# A nanobody against a Luteibacter DUF465 protein

The surface covered by this nanobody lay mostly on the helices of a DUF465 domain-containing protein from Luteibacter. It combined a patch of aromatic and aliphatic side chains, a stretch rich in charged residues, and a loop near the amino terminus.

Target sequence: MFENQQRDDVEKFIHADAEIRRLYFRHKELDSKLEDAGRGCLALGDEALTQMKREKLQAKEQLQRMWETWQKSRH

Starting nanobody sequence: QLQLVESGGGLVQAGGSMRLSCAASGTFYLDNMGWHRQAPGKQRELVAKIFNGRTTYDDSVKGRFTISRDNTKNTVYLQMNSLKVEDTAVYYCAAKDFLGDEWTYWGQGTQVTVSS

Computed backbone of the complex, before any changes:
Amino acid sequence: MFENQQRDDVEKFIHADAEIRRLYFRHKELDSKLEDAGRGCLALGDEALTQMKREKLQAKEQLQRMWETWQKSRH
Amino acid sequence: QLQLVESGGGLVQAGGSMRLSCAASGTFYLDNMGWHRQAPGKQRELVAKIFNGRTTYDDSVKGRFTISRDNTKNTVYLQMNSLKVEDTAVYYCAAKDFLGDEWTYWGQGTQVTVSS
Repeated sequence: MFENQQRDDVEKFIHADAEIRRLYFRHKELDSKLEDAGRGCLALGDEALTQMKREKLQAKEQLQRMWETWQKSRH
Repeated sequence: QLQLVESGGGLVQAGGSMRLSCAASGTFYLDNMGWHRQAPGKQRELVAKIFNGRTTYDDSVKGRFTISRDNTKNTVYLQMNSLKVEDTAVYYCAAKDFLGDEWTYWGQGTQVTVSS
């Protein structure tokens, strides 16, 4: 749902609320670590990988819900 | 629509340096960008990435390559020093969506050839 998002809208969303910022940066941190682990640049156990994938998905899903609410409240 | 355009490639002697540029156009949010390369007969591989000022490099280029960003020009750079023949490849600029976990947007590529 975030494909081709306008730069200004995304910037406003990220700065709208501290929890949005926390989830956004946590999602990006997990994405980066999982990418490194998949390339063999970061050693993580199977349980840690599974938990990180779960947390990343949960953060993305929460951000999607918050984005939809935020967009509606602007109208 | 996001457009990524690489420039700066060419022929360089081993031990030399070169800087690649990637200009981004459009109204897309671009905080997660990277450089990939594909050598002849090999799979495309991530070389360097940058997110929120944090940089990560493939082991094969650490200490030699530097990725950086100029937000005022909406441009990402790859400074390549101490070039080796094995660095010969087509180099691609890429970006992820706002919350994307895949490299979705790609430039056309720029050839880098390192001669011995």

All structures and outcomes described here were computed predictions, untested by experiment. Residues are numbered sequentially along each chain, without an antibody numbering scheme. Each design made one change to the parent sequence, meaning the best sequence up to that point, and was compared with it.

## CDR3 and the charged edge of CDR2

Trp103Phe altered a tryptophan in the binder's third complementarity-determining region (CDR3) that hydrogen-bonded to target Glu35. Predicted binding was impaired. The variant had no reliable placement on the target, perhaps because phenylalanine is smaller and lacks the indole NH that donates the bond.

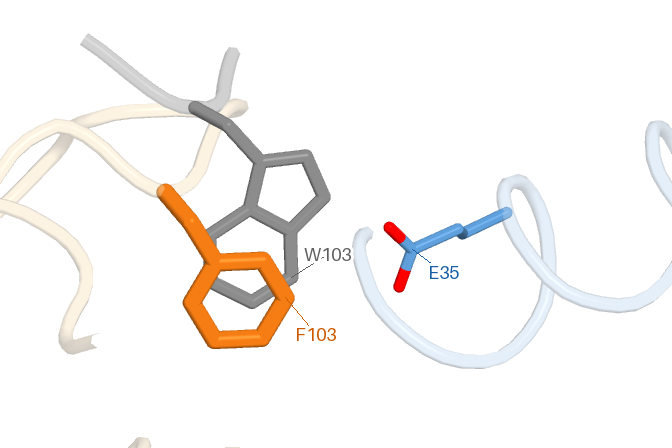
Trp103Phe is shown near target Glu35, with the old side chain gray, the new one orange and target residues blue. Dashes in these pictures mark polar contacts in a single prediction; the text goes by what most predictions agree on, which may be fewer bonds.

Leu99Ser replaced a CDR3 leucine that nestled among target Phe2, Tyr24, His27 and Leu63. With this change, the binder was predicted to grip the target far worse. Its position became uncertain, and a small polar serine probably could not fill that largely hydrophobic site.

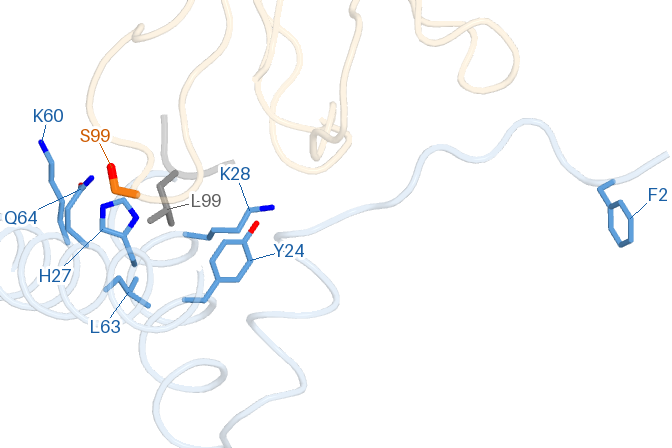
Leu99Ser is shown among target residues including Phe2, Tyr24, His27 and Leu63.

Asp58Asn neutralized a CDR2 aspartate that formed a salt bridge with target Arg39. The amide left predicted binding about as it was, and the parent sequence was retained. Asn58 only grazed Arg39, binder Lys49 now lay near that same positive charge, and binder Tyr29 lost contact with target Arg7. The salt bridge apparently contributed little.

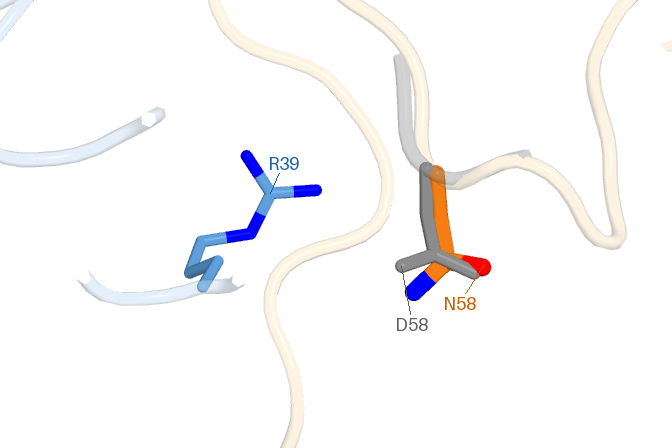
Asp58Asn is shown beside target Arg39.

Trp103His put a smaller ring in place of the binder's hydrogen-bond donor to target Glu35. This design was expected to bind more loosely than the parent sequence. No dependable arrangement of the complex emerged. Histidine can also donate a hydrogen bond, so the size or reach of the indole probably mattered.

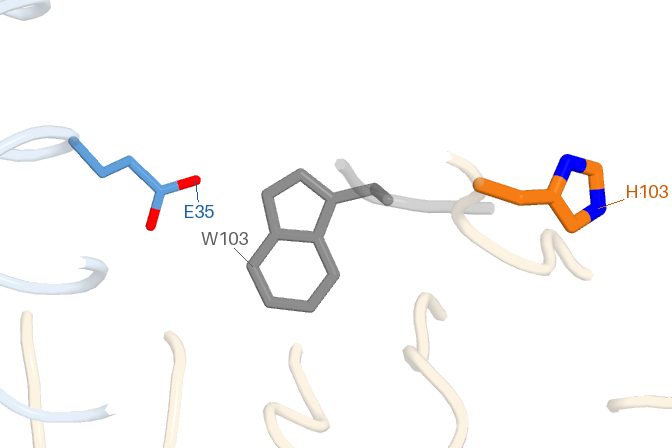
Trp103His is shown near target Glu35, with the variant laid onto the parent's pose.

Gly100Tyr added a large side chain where the CDR3 glycine had only brushed target Lys28 and Asp31. Modelled binding was essentially unchanged, so glycine stayed. The tyrosine lay against target Glu3 and hydrogen-bonded to it. Its backbone also bonded to target Lys28, while binder Phe98 lost its own backbone bond to that residue, so gains and losses may have cancelled.

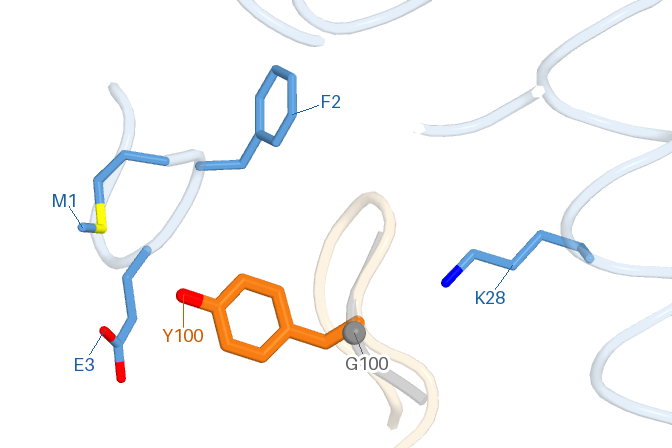
Gly100Tyr is shown with target Met1, Phe2, Glu3 and Lys28.

Trp103Lys exchanged the binder's indole, bonded to target Glu35, for a flexible, positively charged chain. With lysine, the computed grip was far worse. The binder could not be placed with confidence, suggesting that a charge opposite to the glutamate's was no substitute for a rigid aromatic ring.

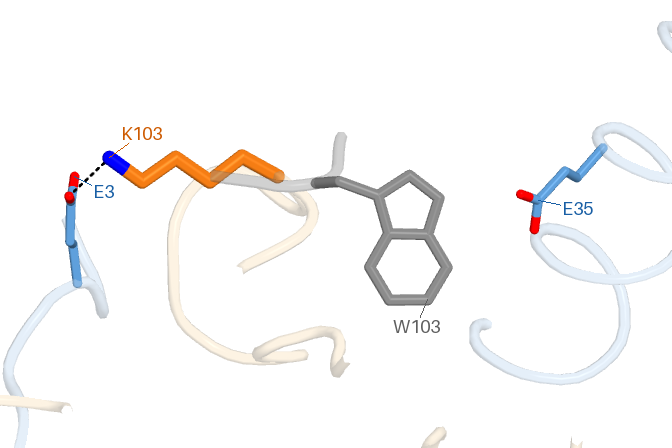
Trp103Lys is shown with target Glu3 and Glu35.

## The middle of CDR3 and the aromatic contacts

Asp101Glu lengthened a CDR3 acid that rested against target Lys56 in a salt bridge, close to the like charge of target Asp31. The extra methylene left predicted binding much the same and was not carried forward. Glutamate kept the bridge and now touched Asp31, so the balance of attraction and repulsion probably changed little.

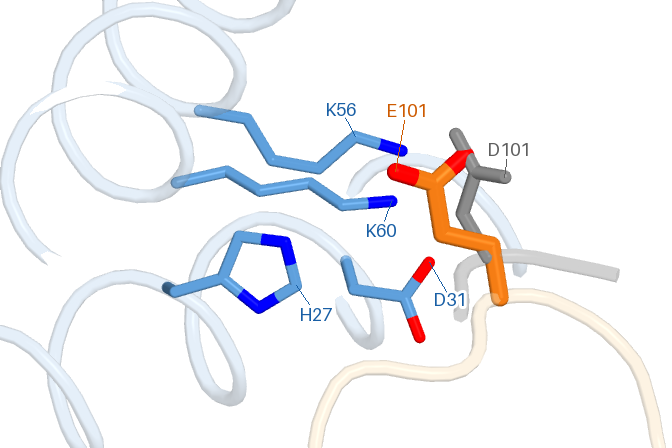
Asp101Glu is shown with target His27, Asp31, Lys56 and Lys60.

Asp101Trp replaced the same partner of target Lys56 with a bulky neutral residue. For this design, the prediction was looser binding. Its contacts could not be assigned reliably, but tryptophan cannot form a salt bridge and may have suited the charged surroundings poorly.

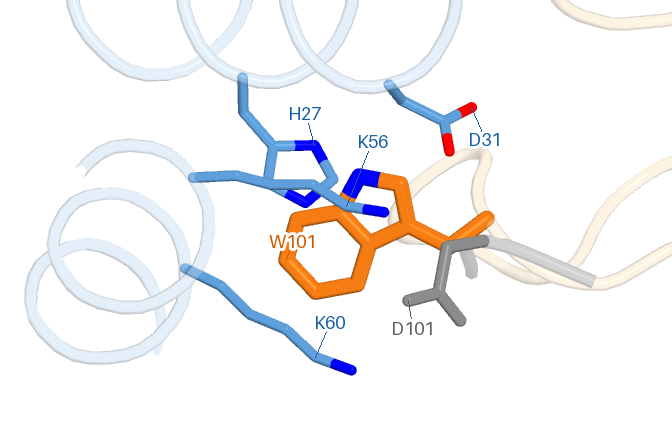
Asp101Trp is laid onto the parent's pose, near target His27, Asp31, Lys56 and Lys60.

Phe98Asp changed a CDR3 residue whose ring contacted target Phe2, Val10, Phe13, Ile14 and Tyr24, and whose backbone bonded to target Lys28. Binding was computed to be impaired. The complex had no well-defined geometry, plausibly because burying a carboxylate among nonpolar groups is costly.

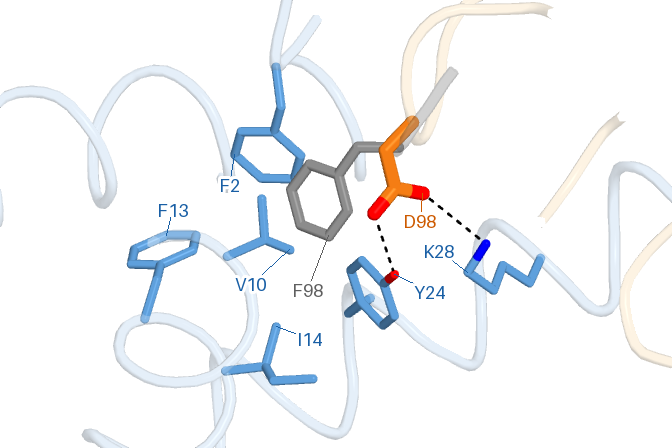
Phe98Asp is shown with target Phe2, Val10, Phe13, Ile14, Tyr24 and Lys28.

Trp103Asn placed a short amide at the binder position that bonded to target Glu35. With asparagine, the binder was expected to hold the target far less well, and its placement was unresolved. Both nonaromatic replacements had fared worse than the aromatic ones, which suggested that a broad ring mattered alongside the hydrogen bond.

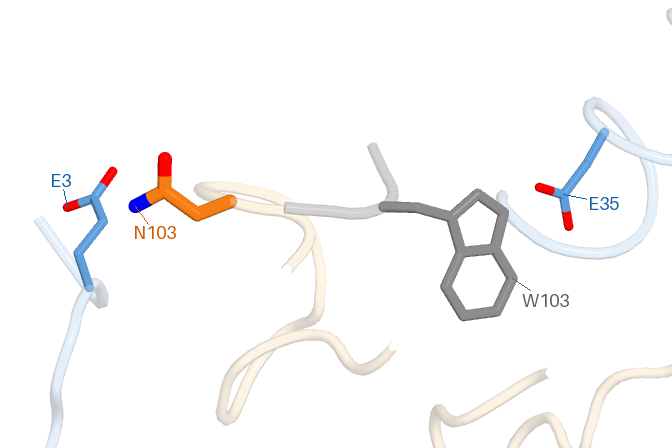
Trp103Asn is laid onto the parent's pose, near target Glu3 and Glu35.

Phe51Trp enlarged a CDR2 ring that lay against target Phe25 and Lys28. The larger ring left modelled binding about level, and phenylalanine was retained. The binder shifted, bringing Trp51 against target Asp31. Binder Tyr29 gained a hydrogen bond to target Tyr24, while binder Asn52 and Arg54 met target Lys28 and Ser32, respectively. In exchange, Tyr29 left target Glu11 and Ile14, and binder Leu46 left target Arg39. The two sets of contacts seemed to be of similar value.

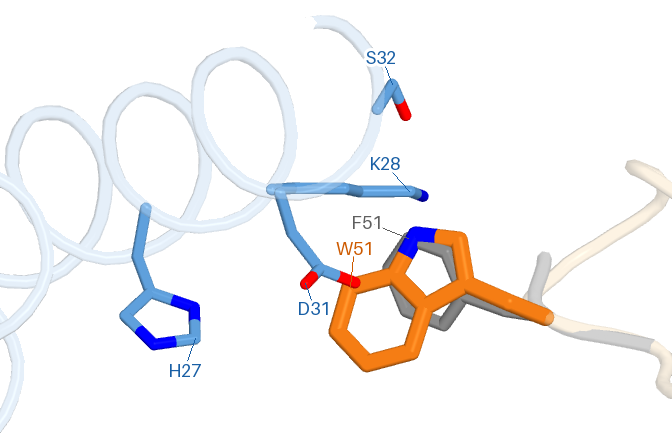
Phe51Trp is shown with target His27, Lys28, Asp31 and Ser32, with the parent binder laid onto the new pose.

Asp101Arg reversed the charge of the binder residue paired with target Lys56. This design was predicted to bind far more loosely. No trustworthy placement was obtained. Repulsion from Lys56 was a likely cause, since another acid had been tolerated and a bulky neutral residue had cost less.

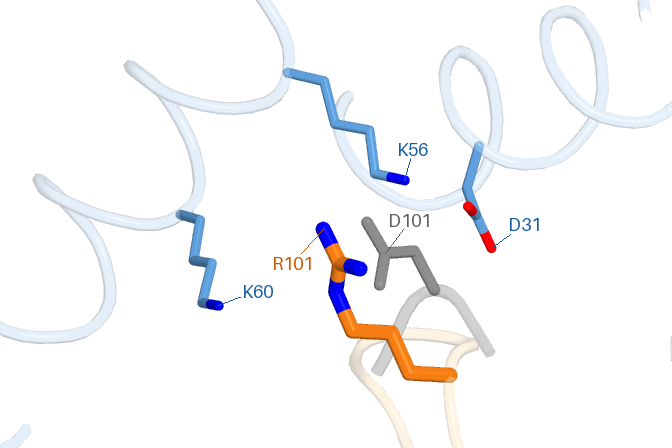
Asp101Arg is shown with target Asp31, Lys56 and Lys60.

## CDR3 along the amino-terminal loop and neighboring helices

Asp97Ala trimmed a CDR3 aspartate that touched target Glu3 and bonded through its backbone to target Lys28. Binding was predicted to improve, and this design became the parent sequence. Alanine kept both contacts, and binder Phe51 gained one with target Tyr24. Removing a negative charge beside Glu3 may have relieved repulsion.

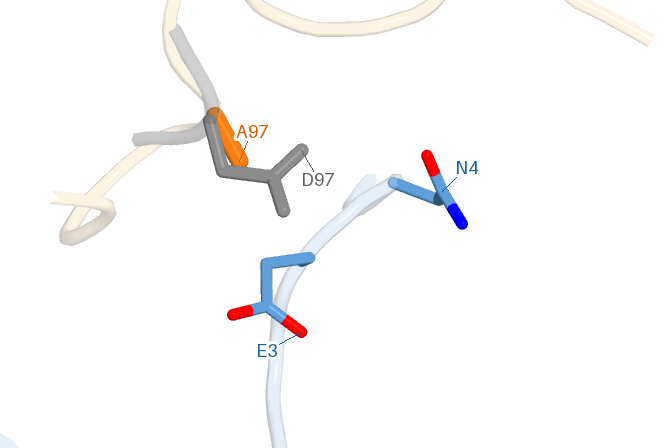
Asp97Ala is shown with target Glu3 and Asn4.

Phe98Tyr, made on the Ala97 background, added a hydroxyl to the binder ring seated among target Phe2, Val10, Phe13, Ile14 and Tyr24. With tyrosine, the modelled grip was worse, and the change was dropped. The new residue hydrogen-bonded to target Glu11 and touched Arg7, Val10 and Tyr24, with backbone bonds to Tyr24 and Lys28, but it lost Phe2, Phe13 and Ile14. Binder Phe28 also parted from target Asn4. The polar gains apparently did not repay the lost hydrophobic packing.

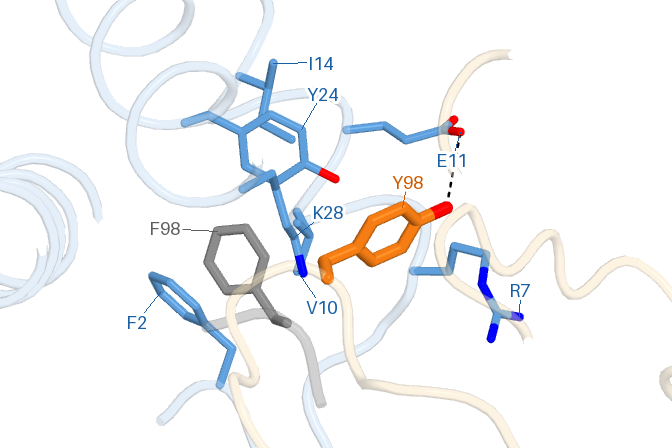
Phe98Tyr is shown among target residues including Phe2, Arg7, Val10, Glu11, Ile14 and Tyr24.

Thr104Ser removed a methyl group from a CDR3 residue that had no consistent contact with the target. The smaller side chain strengthened predicted binding and joined Ala97 in the parent sequence. Serine only skimmed target Glu3, but binder Tyr105 gained a hydrogen bond to the backbone of target Asn4. The benefit may therefore have been indirect, through a small adjustment of the binder's loop.

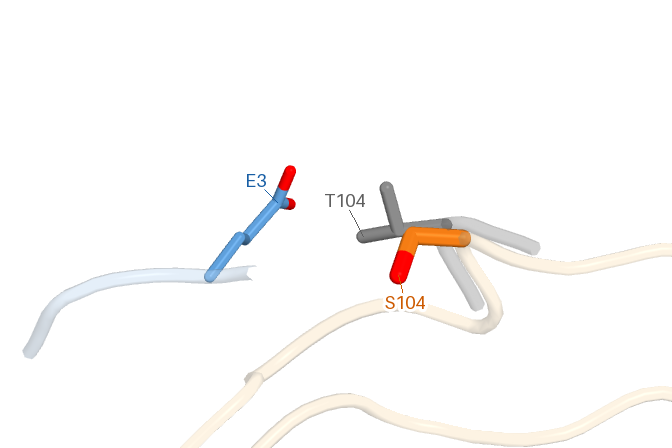
Thr104Ser is shown near target Glu3.

Lys96His replaced a CDR3 lysine that formed salt bridges with target Asp31 and Glu35. This design was expected to bind more tightly than its parent, and the change was kept. Histidine gave up those bridges and hydrogen-bonded to target Lys28, while binder Trp103 lost its packing against Glu35 but kept the hydrogen bond. The contacts alone did not explain the gain, although having less positive charge near Lys28 may have helped.

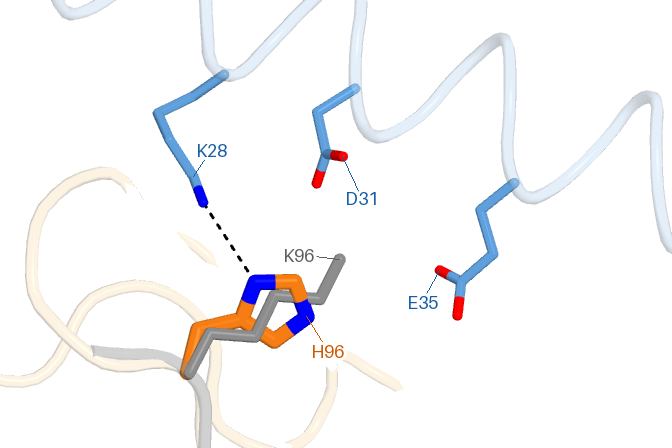
Lys96His is shown with target Lys28, Asp31 and Glu35.

## The whole interface

The best design in the series combined Lys96His, Asp97Ala and Thr104Ser. Its predicted binding was far better than that of the starting nanobody, and its interface was modelled with confidence.

Final sequence: QLQLVESGGGLVQAGGSMRLSCAASGTFYLDNMGWHRQAPGKQRELVAKIFNGRTTYDDSVKGRFTISRDNTKNTVYLQMNSLKVEDTAVYYCAAHAFLGDEWSYWGQGTQVTVSS

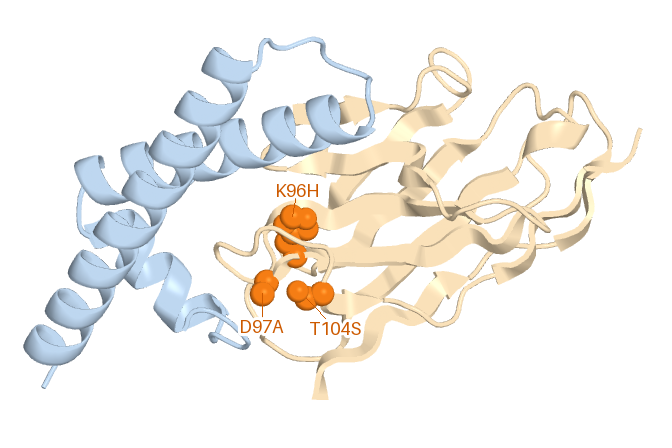
The final complex is shown with the target pale blue, the binder pale orange and the side chains changed by Lys96His, Asp97Ala and Thr104Ser as orange spheres.

The predictions favored an interface carried by CDR3. Binder Phe98 and Leu99 supplied nonpolar side chains for the patch around target Phe2 and Tyr24, and Trp103 offered a large aromatic hydrogen-bond donor to target Glu35. Binder position 101 called for an acid, either aspartate or glutamate, to pair with target Lys56. Around these anchors, the predictions preferred small neutral residues at binder positions 97 and 104, near target Glu3, and histidine over lysine at 96, near target Lys28. Binder positions 51, 58 and 100 each tolerated the one alternative tried.

The changes to avoid, by the same predictions, were polar groups at binder positions 98 and 99, a bulky neutral or positive residue at 101, and smaller or nonaromatic substitutes for Trp103.